# Antibody substitutions against an actinomycete protein

The target is a pyridoxamine 5'-phosphate oxidase N-terminal domain-containing protein from Actinomycetes, possibly just one domain of it.

Target sequence: MTAVIPDSAFGARVRGRLARERVIWLTTVGADGTPQPNPVWFLWEGGDSLLIYNRANARRLAHLRRGPQVSLHFDTDGAGGDVVVFKGEARILEGHLLAGGVPGYIGKYRDQIAGWGVEKFEQDYPIAMRVRLISLRGF

The site is mostly helical, with an adjoining strand and loops. The binder is an antibody Fv.

Starting design: VH: EVQLVESGAEVKKPGSSVKVSCKASGYTFTSYDMHWVRQAPGQGLEWMGGILIIIKFTYYAQKFQGRVTITADESTSTAYMELSSLRSEDTAVYYCARVDYKEYDYMDVWGQGTTVTVSS VL: QSALTQPASVSGSLGQSVTISCTGTSSYVEAYGYVSWYQQHPGKAPNLMIYETYRASGVSNRFSGSKSGNTASLTISGLQAEDEADYYCSSSIYGVNVVFGGGTKLTVL

The two are predicted to dock like this:
């Protein structure tokens, strides 16, 4: 079964958050075993796929050399409700997949990129990562 | 008053190109995106592509990739759509429409339409 | 093929109500897409009527929009002769993946 997000009211809320949320917390595991959460921009590509662009020197890239397992979560409603947590597997995409080649990513973040332009954003965040969502828990 | 005024009707031969202009007035040109939609006789609306003017980023419907070029000139508040390698099935009315992208992504103002006829 | 499906036609008598459906995928209706509705009279440019569930400026309160799951609906109450037109739903994903439904011809009997 390829559907991580259930066909339910909870699943509909999760799909809405994936579509509209600007930031998700991506947790990778450092060399000493310490979980390292960081807020990241992301594009939900539909189904179980997220696309993330990274700075070339982001420490999380080195963490992935040890293994692809990651956790991702959204902020709660402020009182511990509306919990969305994913297990995922992250992979660095080699080659030429820069943000300017992904219209959905540019469209999602165009207000945030407006002062720099697409070319500057590509220069600053050149490393593409895809996260495959494996499981979902929450309420 | 917000207006989009398009260039006049065109008659073209197959294999040629057409470039339609869309002059905007009554608003800050860079605050909205500009899209192009066509409608063949008796047919529905078909989205062709658009330009995110503030970041000068263009994107096209897959069907038109390679044949359409969308540009904008901020100094004249004018958007352009050029369609190349014209065929008889490209005969249509071509609309520009501005898009408010801040909340809901809707086409709130439309040009009057430019009729392009492709005939041999 | 359009990713948004509308009935080809609907009809109603003066003073009655009609509902036009627009069914799509999670990508274009439920999660990403904000559905908008356009009215088009013959020979004229389309005119925005509804965005998401809100009426565009100057649009009669006889027009209303709703959304449930993967289906958006346009309801026109108190049908009048001038409501006879083609109606299109549209959705976009971040303003860069726009689709239109095939259109619905409304006939007022």
């Amino acid at each position: 079964m390829t559907a991580v997000i259930p066909d339910s009211a909870f699943g509909a809320r999760v799909r809405g958050r994936l579509a509209r949320e600007r930031v998700i917390w991506l947790t990778t595991v450092g060399a000493d075993g310490t979980p390292q959460p960081n807020p990241v921009w992301f594009l939900w590509e539909g189904g179980d796929s997220l696309l993330i662009y990274n700075r070339a020197n982001a420490r999380r890239l080195a963490h992935l050399r040890r293994g692809p397992q990651v956790s991702l979560h959204f902020d709660t409603d402020g009182a511990g409700g509306d919990v969305v947590v994913f297990k995922g597997e992250a992979r660095i995409l080699e080659g030429h997949l820069l943000a300017g080649g992904v219209p959905g990513y540019i469209g999602k973040y165009r207000d945030q990129i407006a002062g720099w332009g697409v070319e500057k954003f590509e220069q600053d965040y050149p490393i593409a990562m895809r996260v495959r969502l494996i499981s979902l828990r929450g309420f | 008053e917000v207006q989009l005024v398009e260039s006049g009707a065109e008659v073209k031969k197959p294999g040629s190109s057409v470039k339609v202009s869309c002059k905007a007035s009554g608003y800050t040109f860079t605050s909205y995106d500009m899209h192009w939609v066509r409608q063949a006789p008796g047919q529905g609306l078909e989205w062709m592509g658009g330009i995110l003017i503030i970041i000068k980023f263009t994107y096209y419907a897959q069907k038109f990739q390679g044949r359409v070029t969308i540009t904008a000139d901020e100094s004249t508040s004018t958007a352009y759509m050029e369609l190349s390698s014209l065929r008889s099935e490209d005969t249509a009315v071509y609309y520009c429409a501005r898009v408010d992208y801040k909340e809901y992504d809707y086409m709130d103002v439309w040009g009057q339409g430019t009729t392009v006829t492709v005939s041999s | 093929q359009s990713a948004l499906t509308q009935p080809a036609s609907v009809s109603g008598s003066l003073g009655q109500s009609v509902t036009i459906s627009c069914t799509g995928t999670s990508s274009y209706v439920e999660a990403y897409g904000y559905v908008s509705w356009y009215q088009q009279h013959p020979g004229k440019a389309p005119n925005l009527m509804i965005y998401e569930t809100y009426r565009a400026s100057g649009v009669s309160n006889r027009f209303s929009g709703s959304k449930s799951g993967n289906t958006a609906s346009l309801t026109i109450s108190g049908l009048q002769a001038e409501d006879e037109a083609d109606y299109y739903c549209s959705s976009s994903i971040y303003g860069v993946n726009v689709v239109f439904g095939g259109g619905t011809k409304l006939t007022v009997l």

The prefixes H: and L: mark the binder's heavy and light chains, and unprefixed residues belong to the target. Numbering is sequential along each chain and follows no antibody scheme. Every structure here, and every gain, loss or tie in binding, is computed rather than measured. Each round is compared with the current lead, initially the starting design.

1. Does L:Ser26→Tyr, replacing a CDR-L1 serine that grazes Arg15, improve, impair or maintain binding? It is predicted to impair it. The tyrosine lies against Arg15 and hydrogen-bonds to it, but that arginine loses its salt bridge with L:Glu30 and its contact with L:Ala31. The exchange probably costs more than it returns.

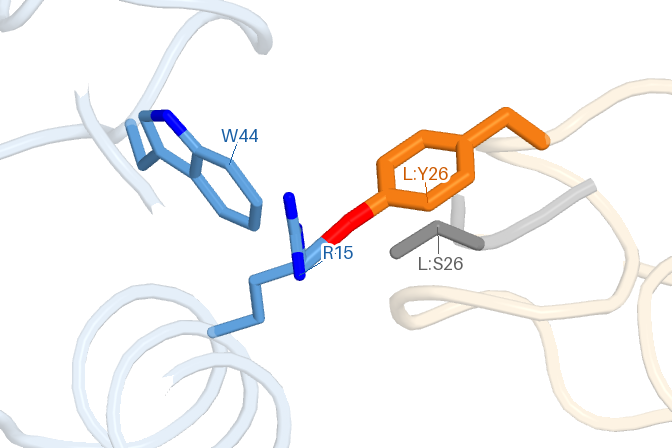
L:Ser26→Tyr beside Arg15 and Trp44, with the old side chain gray, the new one orange and target residues blue. Here and below, any dashes link polar atoms that lie close in one sampled model; a bond that most other predictions lack is treated as absent in the text.

2. H:Ile55 in CDR-H2 rests against Arg110 and Ala114, and L:Val96 in CDR-L3 against Pro103. Would H:Ile55→Gln with L:Val96→Phe hurt binding? Yes, predicted binding suffers badly. No reliable bound arrangement emerges, so contacts cannot explain the loss, and neither substitution can be blamed alone.

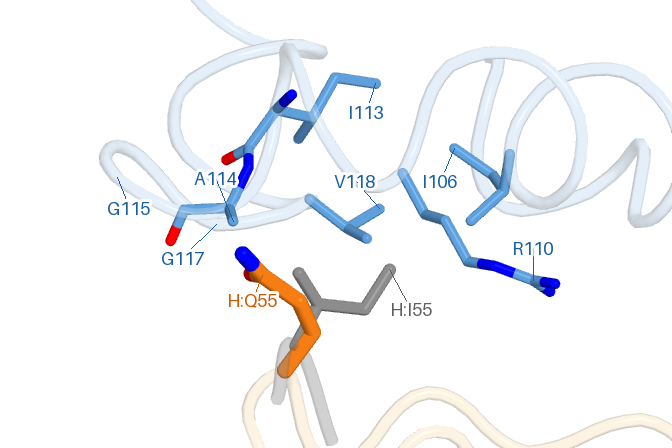
H:Ile55→Gln near Arg110, Ile113 and Ala114, with the variant laid onto the earlier design's pose.

3. What happens with L:Gly95→Trp, at a CDR-L3 position that only brushes Arg110? Predicted binding decreases. The variant cannot be placed on the target with confidence, so any explanation is tentative, but the loop may need glycine's small size or flexibility.

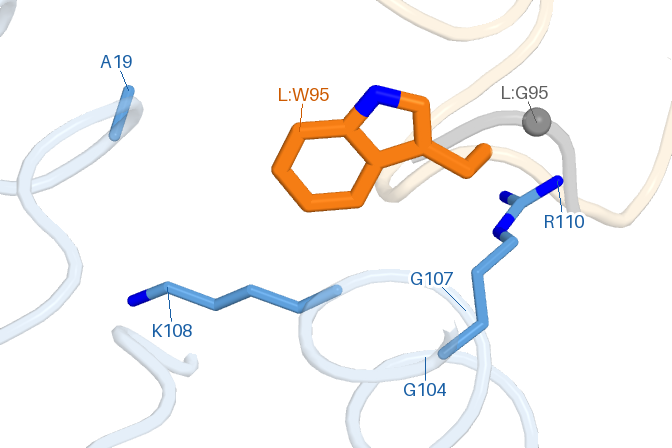
L:Gly95→Trp with Ala19, Gly107, Lys108 and Arg110.

4. H:Ile55 touches Arg110 and Ala114, while L:Tyr28 in CDR-L1 has no lasting target contact. Does H:Ile55→Val with L:Tyr28→Asp reduce affinity? No, it raises predicted affinity greatly, and both substitutions enter the current lead. Valine keeps the old contacts and adds Ile113, while aspartate skims Trp44, Gly46 and Gly47. H:Phe57 lets go of Gly100, and L:Ala31 of Arg15 and Arg20. A smaller hydrophobic group may fit the helix better, or aspartate may suit the strand's end, but their contributions cannot be separated.

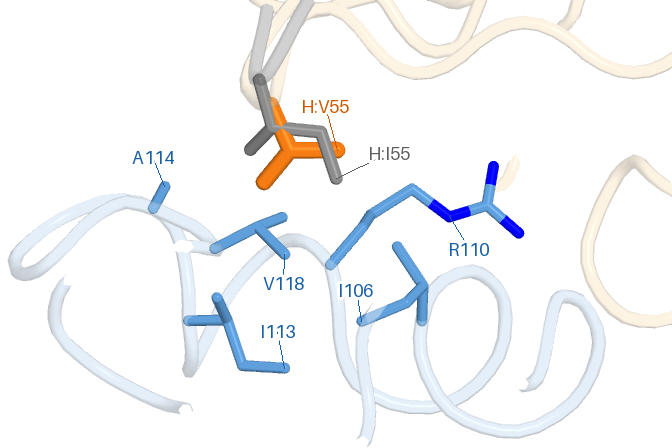
H:Ile55→Val with Arg110, Ile113 and Ala114.

5. L:Val29 in CDR-L1 sits against Trp44. Is L:Val29→Phe likely to strengthen, weaken or maintain binding? It is expected to maintain it, and the current lead stands. Phenylalanine finds no steady partner on the target, suggesting that the valine's contact is dispensable.

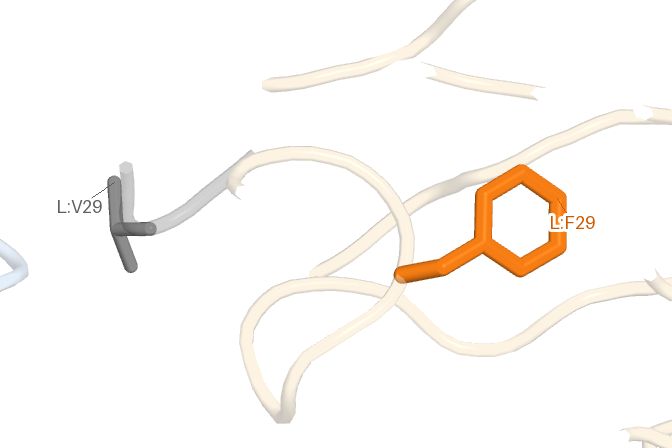
L:Val29→Phe, with the old binder laid onto the new pose and no target residue close enough to draw.

6. L:Tyr34 in CDR-L1 leans on Arg20, and L:Ile93 in CDR-L3 on Ala19. Is there any harm in L:Tyr34→Phe with L:Ile93→Leu? No, the pair is computed to be essentially neutral, and it is not kept. Phenylalanine still meets Arg20, while leucine just reaches Ala19. The tyrosine's hydroxyl appears to add little.

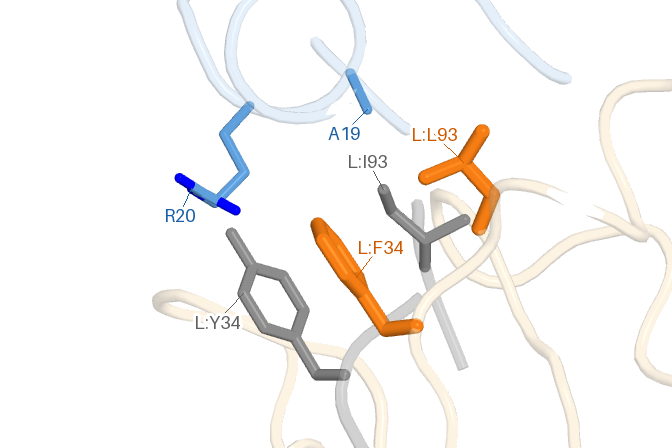
L:Tyr34→Phe and L:Ile93→Leu with Ala19 and Arg20.

7. H:Val55 contacts Arg110, Ile113 and Ala114, and L:Tyr34 contacts Arg20. How does binding respond to H:Val55→Asp with L:Tyr34→Asp? Modelled binding falls sharply. H:Asp55 trades its packing for a hydrogen bond to the Gly115 backbone, and L:Asp34 forms a salt bridge with Arg20. Nearby contacts shift, and H:Tyr101 loses its hydrogen bond to Asp111. Putting a charge on a nonpolar patch may outweigh the new polar bonds, although either substitution could be responsible.

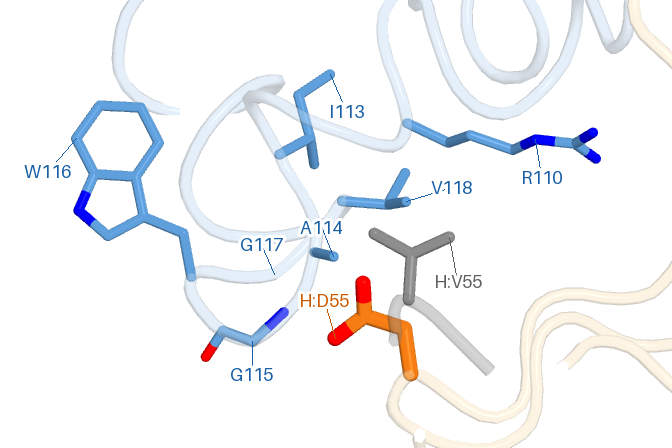
H:Val55→Asp with Arg110, Ile113, Ala114 and Gly115.

8. Does L:Gly95→Arg, replacing the glycine that lightly touches Arg110, lower affinity? Yes, it lowers predicted affinity. The new arginine forms a salt bridge with Asp111, hydrogen-bonds to the Gly107 backbone and presses against Arg110, bringing positive charge close to both Arg110 and Arg22. Arg110 also loses contacts with H:Val55 and L:Tyr94. Repulsion may contribute, but since uncharged tryptophan also fares worse, bulk or lost flexibility is the likelier shared cause.

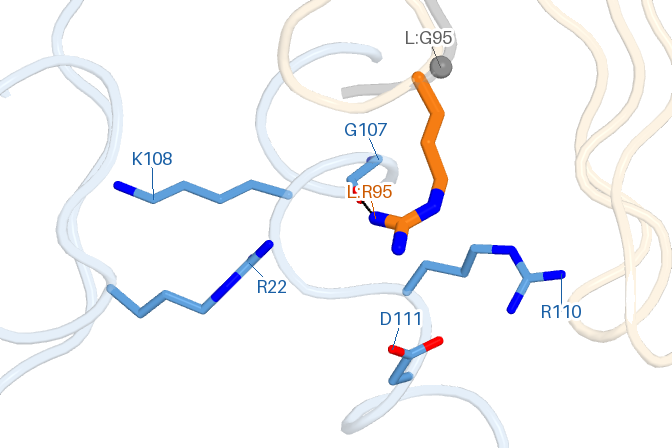
L:Gly95→Arg with Arg22, Gly107, Arg110 and Asp111.

9. L:Tyr32 in CDR-L1 touches Arg15, Gly16, Ala19 and Trp44, and its backbone hydrogen-bonds to Arg20. L:Val96 touches Pro103. Will L:Tyr32→Asn with L:Val96→Tyr improve, impair or preserve binding? The prediction is little change, so neither is adopted. Asparagine retains only Arg15, while the new tyrosine covers Pro103 and Gly104, and H:Tyr59 gains hydrogen bonds to the backbone of Gly104 and Gly107. Gains on one side may offset losses on the other.

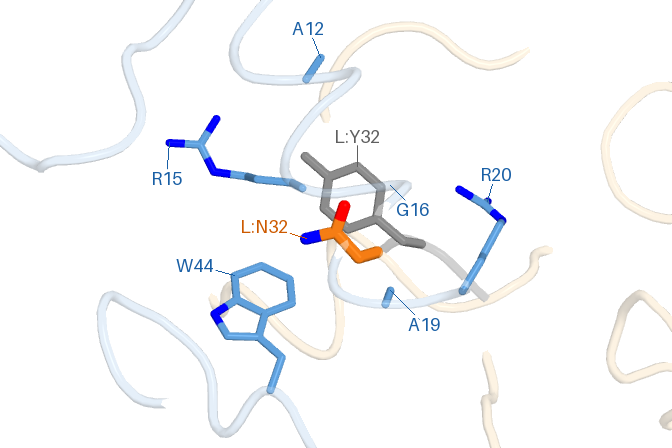
L:Tyr32→Asn with Arg15, Gly16, Ala19, Arg20 and Trp44.

10. H:Val99 in CDR-H3 makes no consistent contact with the target. Would H:Val99→Leu hurt binding? No, it is predicted to help, and it joins the current lead. Leucine has no steady target contact either, so direct contacts do not explain the gain. It may support the loop from within the antibody.

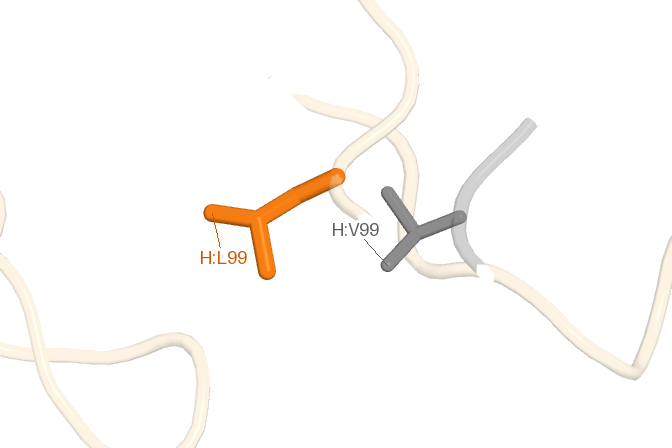
H:Val99→Leu, with no target residue close enough to draw.

11. H:Asp105 in CDR-H3 pairs with Arg110 in the starting design but has no stable target contact in the current lead. What does H:Asp105→Glu do to binding? Computed binding increases, and the substitution is carried forward. Glutamate forms a salt bridge with Arg110, probably because its extra methylene brings the charge within reach. H:Asp33 also gains packing against Arg110, and L:Asp28 engages Gly46 and Gly47, although L:Tyr94 loses its backbone hydrogen bond to Arg110.

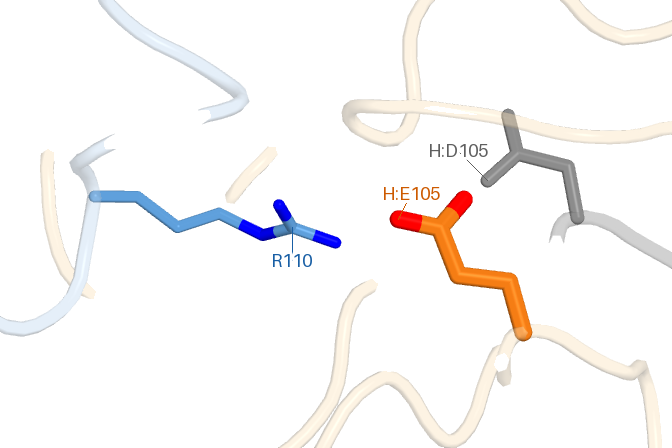
H:Asp105→Glu with Arg110.

12. H:Asp33 in CDR-H1 lies against Arg110 and forms a salt bridge with it. Does H:Asp33→Gln reduce affinity? Yes, predicted affinity drops steeply. The variant yields no trustworthy pose to inspect, but removing a negative charge beside Arg110 is a plausible cause.

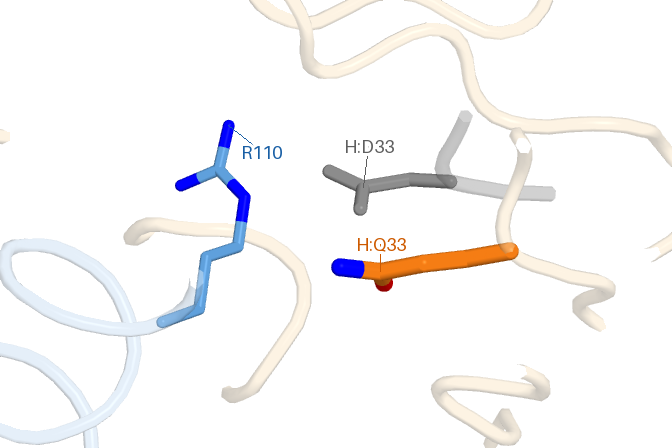
H:Asp33→Gln with Arg110.

13. H:Asp33 pairs with Arg110, while H:Tyr101 in CDR-H3 touches Arg110 and Asp111 and hydrogen-bonds to the latter. Does H:Asp33→Ser with H:Tyr101→Met leave binding better, worse or unchanged? It is expected to be worse. Serine makes no lasting contact, and methionine keeps Arg110, adding a hydrogen bond from its own backbone, but loses Asp111. The H:Glu105 salt bridge disappears too. Lost charge pairing would fit both replacements of H:Asp33, though methionine's share here is unknown.

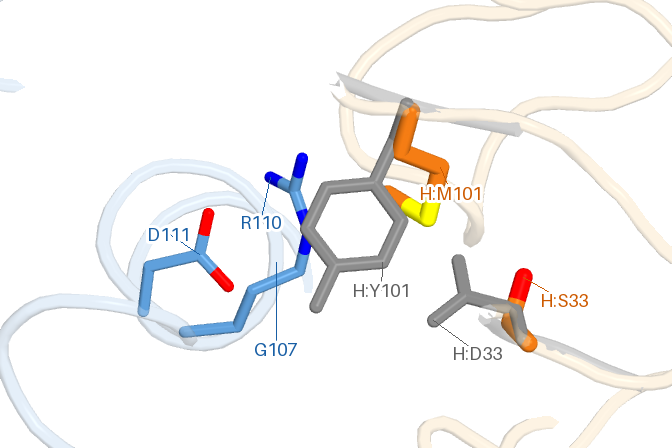
H:Asp33→Ser and H:Tyr101→Met with Gly107, Arg110 and Asp111.

14. H:Ile54 in CDR-H2 rests on Arg110 and Ala114. Would binding suffer with H:Ile54→His? No, the modelled effect is essentially neutral, and isoleucine stays. Histidine keeps Ala114 and exchanges Arg110 for packing and a hydrogen bond with Asp111, apparently an even trade.

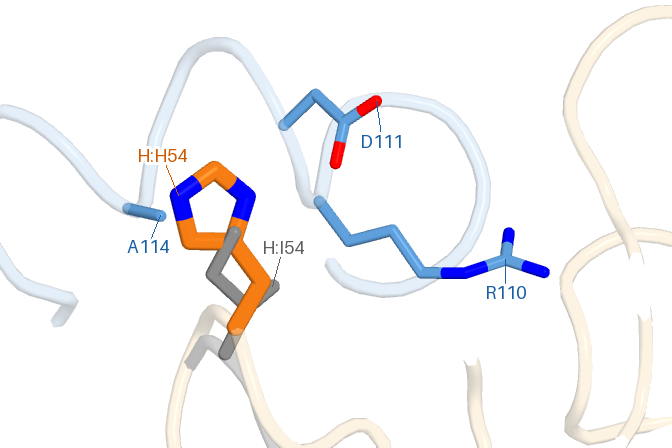
H:Ile54→His with Arg110, Asp111 and Ala114.

The best design overall is the lead from round 11, carrying H:Ile55→Val, H:Val99→Leu, H:Asp105→Glu and L:Tyr28→Asp. It is predicted to bind far better than the starting design, and its interface is modelled with confidence.

Final design: VH: EVQLVESGAEVKKPGSSVKVSCKASGYTFTSYDMHWVRQAPGQGLEWMGGILIIVKFTYYAQKFQGRVTITADESTSTAYMELSSLRSEDTAVYYCARLDYKEYEYMDVWGQGTTVTVSS VL: QSALTQPASVSGSLGQSVTISCTGTSSDVEAYGYVSWYQQHPGKAPNLMIYETYRASGVSNRFSGSKSGNTASLTISGLQAEDEADYYCSSSIYGVNVVFGGGTKLTVL

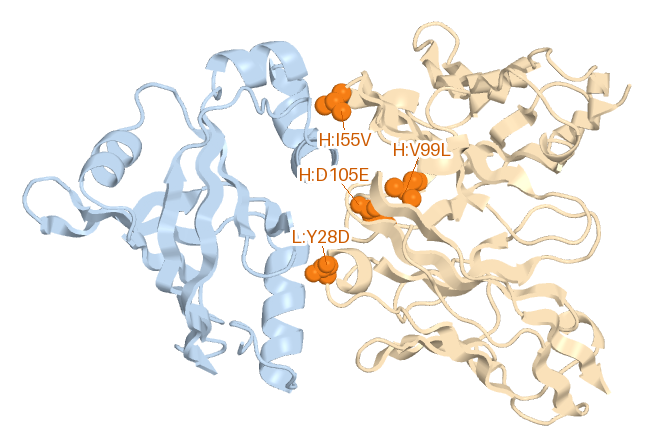
The whole final complex, with the target pale blue, the binder pale orange and side chains that differ from the start as orange spheres.

Against this target, the predictions favor surrounding Arg110 with acids, aspartate at H:33 and glutamate at H:105, alongside packing from H:Leu52, H:Ile54 and H:Tyr101. They also favor leucine at H:99 and, on evidence from paired substitutions only, a small hydrophobic residue at H:55 with aspartate at L:28.

H:Phe57, H:Tyr59 and L:Val96 cover Pro103, while L:Tyr94, never varied, spans Ala19, Leu43 and the helix around Gly107. CDR-L1 meets Arg15, Arg20 and Trp44, and tolerates several uncharged replacements.

The predictions argue against removing the acid at H:33, replacing L:Gly95 with a large side chain or putting tyrosine at L:26. Less certainly, they disfavor polar residues at H:55. A new hydrogen bond or salt bridge is no assurance of better predicted binding when existing contacts are lost along the way.